User: The target is a DUF4164 family protein from Sphingomonadaceae, possibly a single domain of it: MSEDRLILAIGRLERALSRVEAAAARPAEQSRGDESEAALQSLSERHDKLKRQVESAIGALDQLIAKG

The starting binder is a nanobody, numbered sequentially along its chain: EVQLVESGGGLVQTGDSLRLSCAASGSTSGIDFEAWFRQAPGKQRELVARVVSGGRTVYADFAKVRFTISRDTAKQTVYLQMSSLRPEDTAVYYCAVVREDSLYWGQGTQVTVSS

Structure prediction before any mutation:
Amino acid sequence: MSEDRLILAIGRLERALSRVEAAAARPAEQSRGDESEAALQSLSERHDKLKRQVESAIGALDQLIAKG
Amino acid sequence: EVQLVESGGGLVQTGDSLRLSCAASGSTSGIDFEAWFRQAPGKQRELVARVVSGGRTVYADFAKVRFTISRDTAKQTVYLQMSSLRPEDTAVYYCAVVREDSLYWGQGTQVTVSS
């Protein structure tokens, strides 16, 4: 895989991470007021897990670019 | 299309500071990140730093303490502030922009650090 293709892959992952971060930062007043606290906690946990997985993938690609 | 022009390179001495600039023109909406790379003689091109659209930054290990990437959105310009320069920082420094599935490179600016 060429360096340019790895750089482009990082770009796609960075955009995905930005979307996850934006979703996690949504103000509470935009959610339905009758949502259970358990459902909100579960959604937050899934967002955190996805964020960590994307960050890990970005790190792996950065290491591939560094080794050539 | 995005056009990138680097400036600010030159010959400096060990311990000096230098600020590189990358002016972007053209279609600059939808940028995923801006970055600086460098390529020393006989070596592969390597990441120095990037700044993503939300402002988060990523640095190579060698750059974390001595270099700072920043963006001026109003001027469509990305900077690399380099401090405590060493001879091993001698390289051509390239600005790069990733916008969706397109990668754009500048022509590069030479930084030479004498001992």

What does the site look like?

Reply: It is helical, with a nonpolar patch at target I7, L8, I10 and G11 bordered by charges. Binder F33, F37, L103 and W105 cover the patch. Around it, binder R45 pairs with target E3 and D4, R50 with E14 and D62, R56 with E14, D32 with R15, and D101 with R12. All structures and binding changes here are computed, not measured. Each mutant is compared with the working design, the best binder so far.

User: Could L103F in CDR3 strengthen binding?

Reply: No, it is predicted to weaken binding greatly. L103 rests against target D4, I7 and L8, and with phenylalanine the model cannot place the binder reliably. The ring is nonpolar too, so its size or flat shape may be the difficulty. Leucine stays.

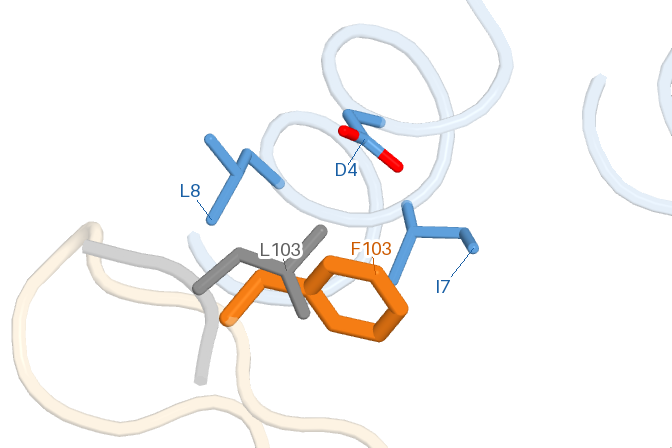
L103F beside target D4, I7 and L8, with the old side chain gray, the new one orange and target residues blue. Dashes in these pictures mark polar contacts in a single prediction; some don't hold up in repeat predictions, and the text doesn't count them.

User: What happens if we go with E100R, also in CDR3?

Reply: Predicted binding is roughly unchanged. Glutamate and arginine both only graze target R15, probably too lightly for the charge reversal to matter. The edit is not kept.

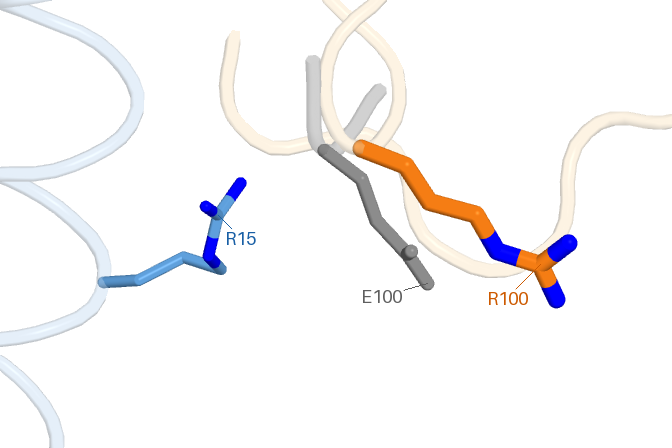
E100R with target R15.

User: How does F33Y in CDR1 affect the bound state?

Reply: The modelled complex is destabilised. F33 lies against target I7, I10 and G11. Tyrosine keeps the I10 and G11 contacts but trades packing on I7 for a hydrogen bond to its backbone. That bond may not repay the cost of putting a hydroxyl in a nonpolar patch, and F33 remains.

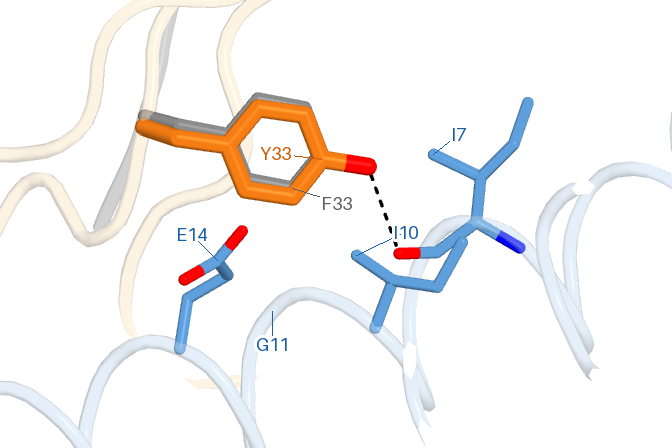
F33Y with target I7, I10, G11 and E14.

User: Relative to the working design, is the E100D mutant tighter or looser?

Reply: Neither; its predicted affinity is about the same. The shorter acid skims target R15 just as glutamate does, without forming a salt bridge. E100 stays.

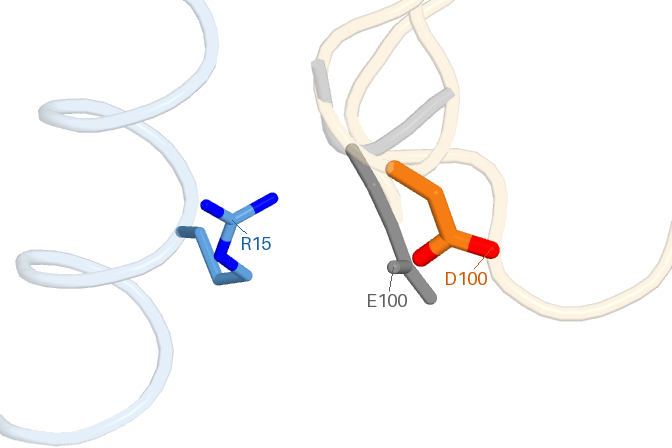
E100D with target R15.

User: Could L103D boost binding?

Reply: No, a large loss is predicted. Leucine's packing on target D4, I7 and L8 gives way to an uncertain pose. Aspartate would bring a charge against two nonpolar side chains and close to another acid, a plausible reason for the drop. It is discarded.

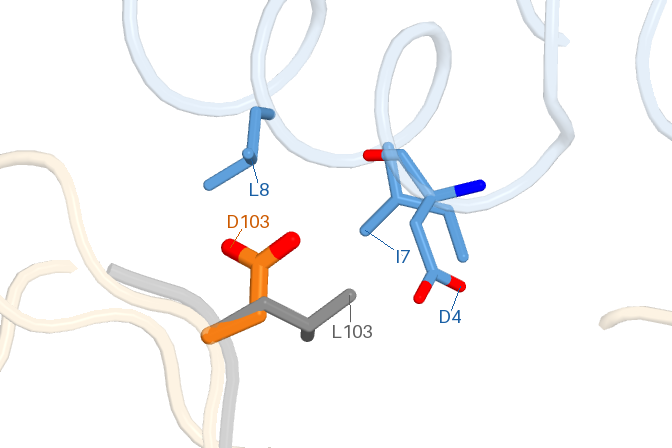
L103D laid onto the earlier design's pose, with target D4, I7 and L8.

User: What happens with V98W in CDR3?

Reply: Predicted binding gets much weaker. V98 sits just at the edge of contact with target I7, L8 and G11, and the tryptophan mutant has no dependable docking position. Whatever room lies beside the valine is probably too small for a double ring. Valine is retained.

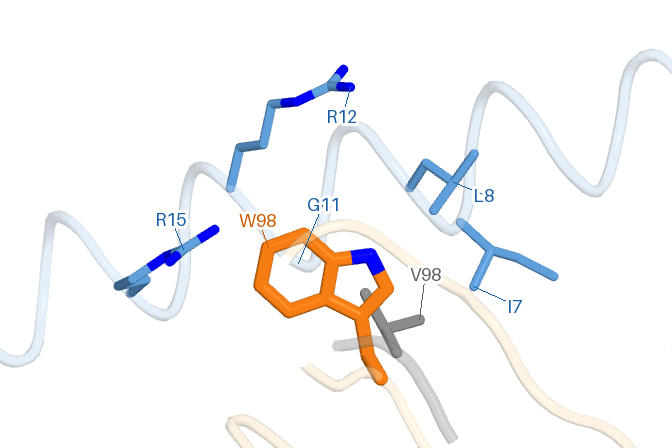
V98W with target I7, L8, G11, R12 and R15.

User: How would you characterise the effect of L103K?

Reply: The bound state is predicted to be less stable, though the drop is smaller than with phenylalanine or aspartate. Leucine's contacts with target D4, I7 and L8 again give way to an unreliable pose. Lysine's flexible carbon chain might partly imitate leucine, but that is conjecture, and the edit is dropped.

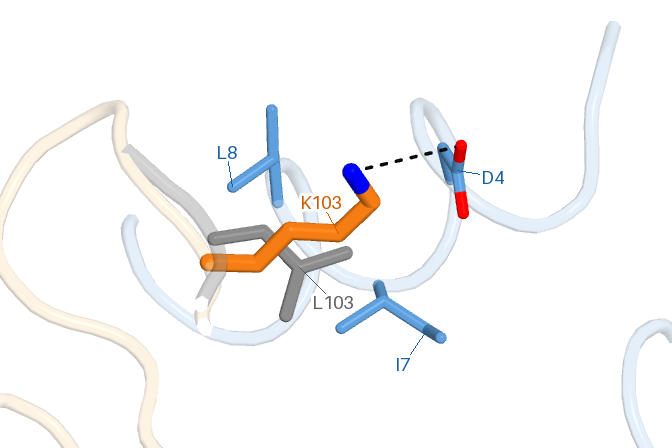
L103K with target D4, I7 and L8.

User: Is the L103G mutant a tighter or a looser binder?

Reply: Far looser, by prediction. Glycine leaves no side chain to cover target D4, I7 and L8, and the model settles on no clear arrangement. Together, these mutants suggest that the position needs both leucine's nonpolar character and its shape. L103 stays.

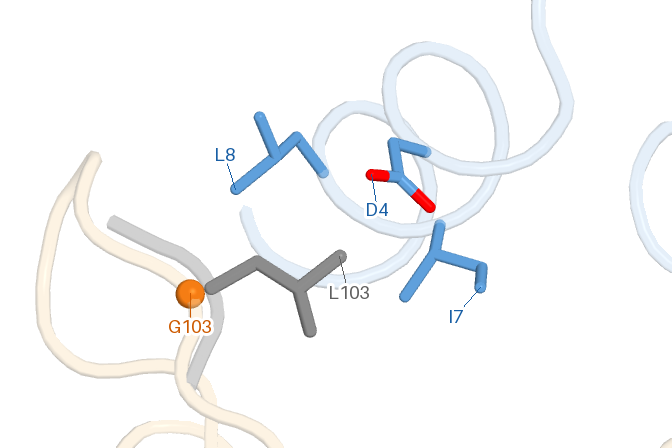
L103G laid onto the earlier design's pose, with target D4, I7 and L8.

User: Could E100P raise the affinity?

Reply: No, predicted binding stays level. In place of a glancing contact with target R15, position 100 makes a backbone hydrogen bond to R12. Binder G30 gains a backbone hydrogen bond to R15, and V98 settles against I7 and L8, while F33 loses its packing on I7. These shifts may cancel out, and the edit is not adopted.

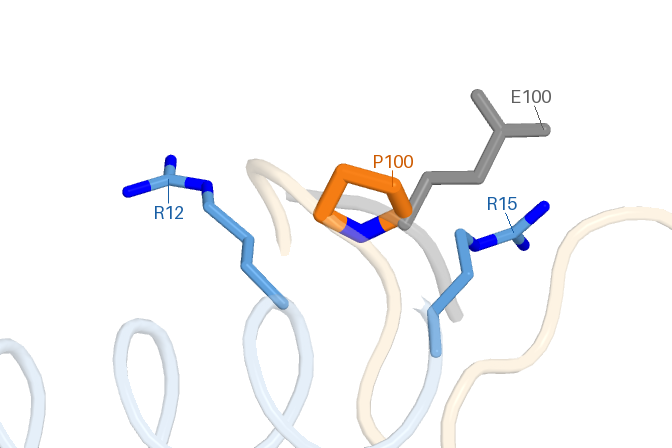
E100P with target R12 and R15.

User: What happens to binding with D32H in CDR1?

Reply: It is predicted to weaken. D32 packs against target G11 and R15 and forms a salt bridge with R15. Histidine still lies against R15, with a hydrogen bond replacing the bridge, but loses G11; elsewhere, binder V98 picks up target L8. The ring may fit poorly here, although the contacts do not single out a cause. D32 stays.

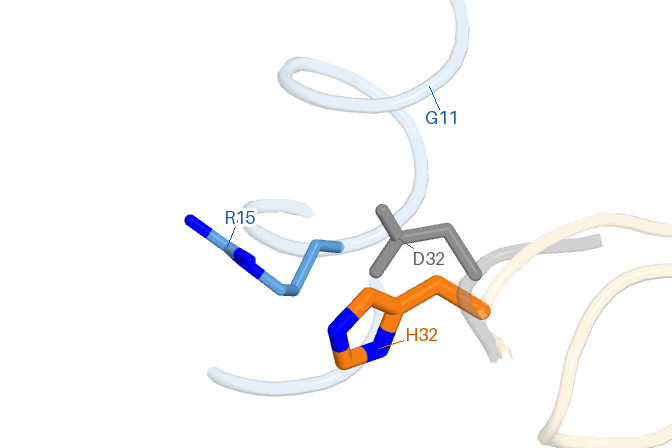
D32H with target G11 and R15.

User: What does E100Y do to the bound state?

Reply: Its computed stability is essentially unaltered. Like glutamate, tyrosine only brushes target R15, so the ring seems to find nothing to pack against. The working design is unchanged.

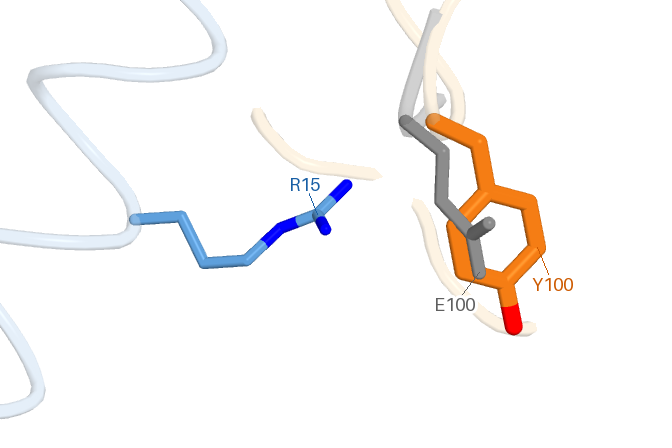
E100Y with target R15.

User: Does V58I in CDR2 make a tighter or a looser binder?

Reply: Tighter, according to the model. Binder V58 scarcely reaches target E14 and D62, whereas isoleucine, one carbon larger, packs against D62. The framework also gains contacts: binder F37 and L47 pack on target I65, and L47 forms a backbone-to-backbone hydrogen bond with it. The added bulk may help seat the binder against this second part of the site. V58I joins the working design.

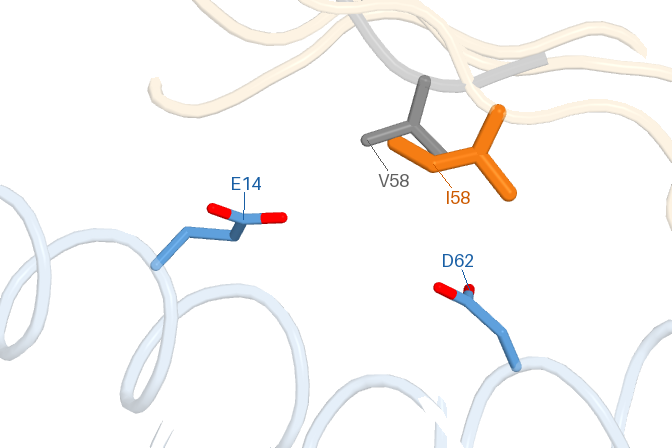
V58I with target E14 and D62.

User: Could D101K in CDR3 boost binding?

Reply: No, predicted binding falls sharply. In the working design, D101 forms salt bridges with target R12 and R15. Lysine loses both and only grazes L8. Binder L47 also lets go of target I65 and A66, though D32 gains packing on G11. A positive charge facing two arginines probably repels them and shifts the binder. D101 is kept.

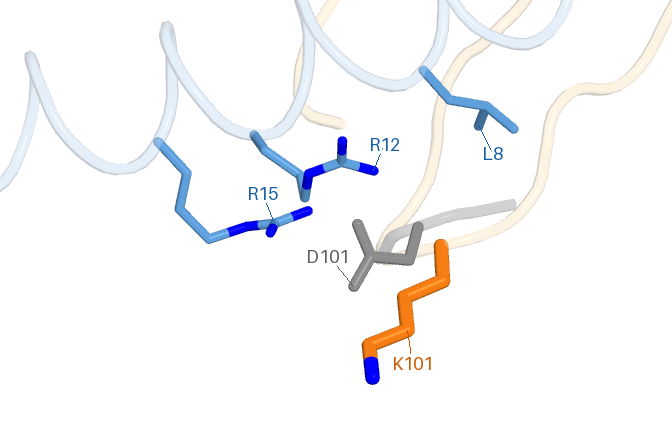
D101K with target L8, R12 and R15.

User: What if we go with R50G in CDR2?

Reply: Binding is expected to get much weaker. R50 forms salt bridges with target E14 and D62, linking two stretches of the target that are distant in sequence. Glycine can reach neither, and no trustworthy pose emerges, which suggests that the arginine is an anchor. It stays.

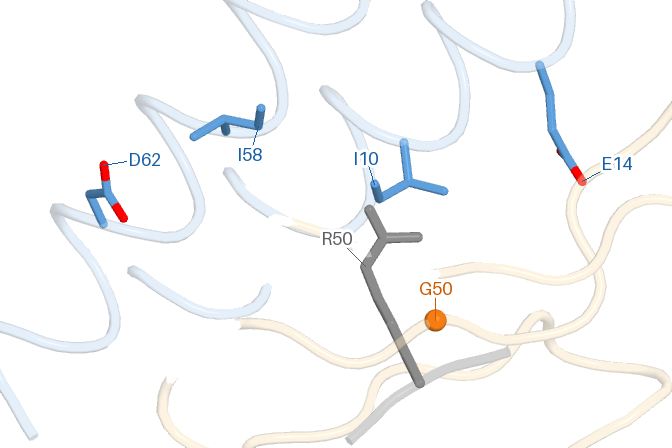
R50G with target I10, E14, I58 and D62.

User: How does D32W affect the bound state?

Reply: The predicted complex is strongly destabilised. D32 packs and pairs with target R15, while the tryptophan mutant cannot be positioned with confidence. Taken with histidine, this hints that rings are awkward so close to the target helix. The edit is set aside.

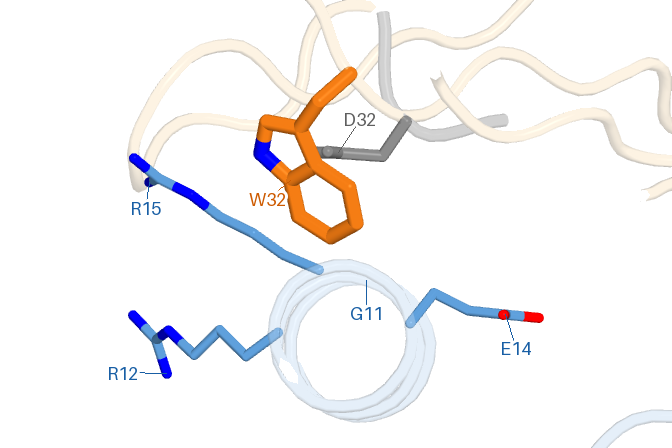
D32W with target G11, R12, E14 and R15.

User: Relative to the working design, is the D32I mutant tighter or looser?

Reply: It is predicted to be tighter. Isoleucine gives up the salt bridge with target R15 but keeps packing against it and adds G11. Glycine leaves the helix surface open, and a branched nonpolar side chain can plausibly cover it along with the carbon stem of R15. Fit therefore seems to matter more than charge here. D32I is carried forward alongside V58I.

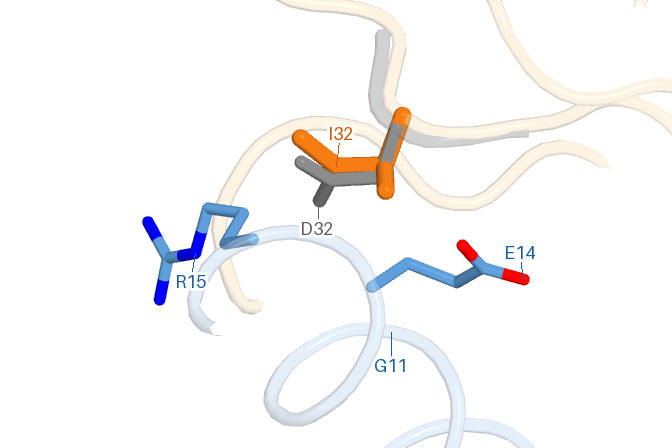
D32I with target G11, E14 and R15.

User: Could E100D boost binding in this background?

Reply: No, modelled binding again stays level. Either acid makes only marginal contact with target R15, so the position still appears peripheral. E100 remains.

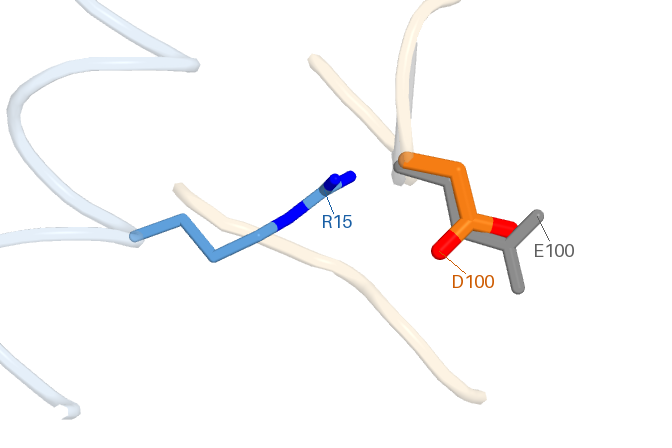
E100D in the updated working design, with target R15.

User: What happens with R50D?

Reply: Predicted binding gets far weaker. Arginine's salt bridges to target E14 and D62 are no longer possible, and the binder's placement becomes uncertain. Aspartate may repel those acids, but glycine also fares badly, so losing the long, positive side chain could be explanation enough. R50 is retained.

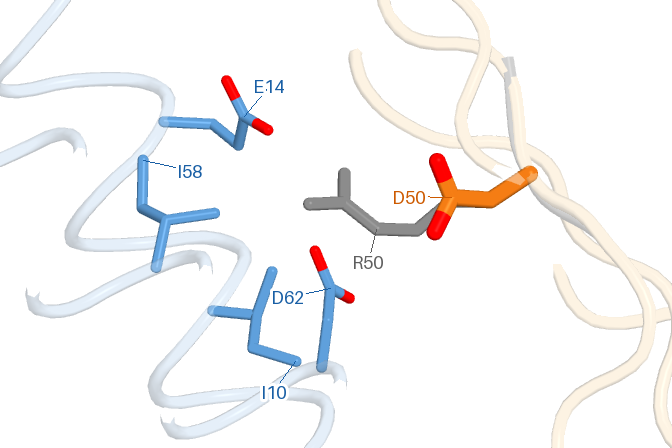
R50D laid onto the earlier design's pose, with target I10, E14, I58 and D62.

User: Which design is best overall?

Reply: The one carrying V58I and D32I. It is predicted to bind far better than the starting nanobody, with moderate confidence in its interface.

Its sequence is: EVQLVESGGGLVQTGDSLRLSCAASGSTSGIIFEAWFRQAPGKQRELVARVVSGGRTIYADFAKVRFTISRDTAKQTVYLQMSSLRPEDTAVYYCAVVREDSLYWGQGTQVTVSS

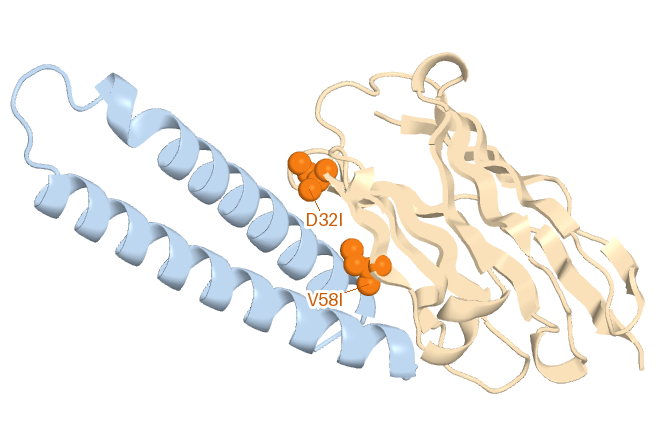
The whole final complex, with the target pale blue, the binder pale orange and the side chains that differ from the start as orange spheres.

User: What does this target want from a binder?

Reply: The predictions favor closely fitted nonpolar side chains over target I7, L8, I10 and G11. That means leucine at binder 103, phenylalanine at 33 and isoleucine at 32, supported by F37 and W105. They also favor isoleucine at binder 58, against target D62, with F37 and L47 meeting target I65.

Around that core, they favor complementary charges: binder R50 between target E14 and D62, and D101 by target R15. Binder R45 pairs with target E3 and D4, and R56 with E14, though no mutant tests either. Binder position 100 tolerates varied side chains with no predicted gain.

The changes to avoid are rings at binder 32, tryptophan at 98, a hydroxyl on the ring at 33, an aromatic, charged or missing side chain at 103, a positive charge at 101, and loss of the arginine at 50.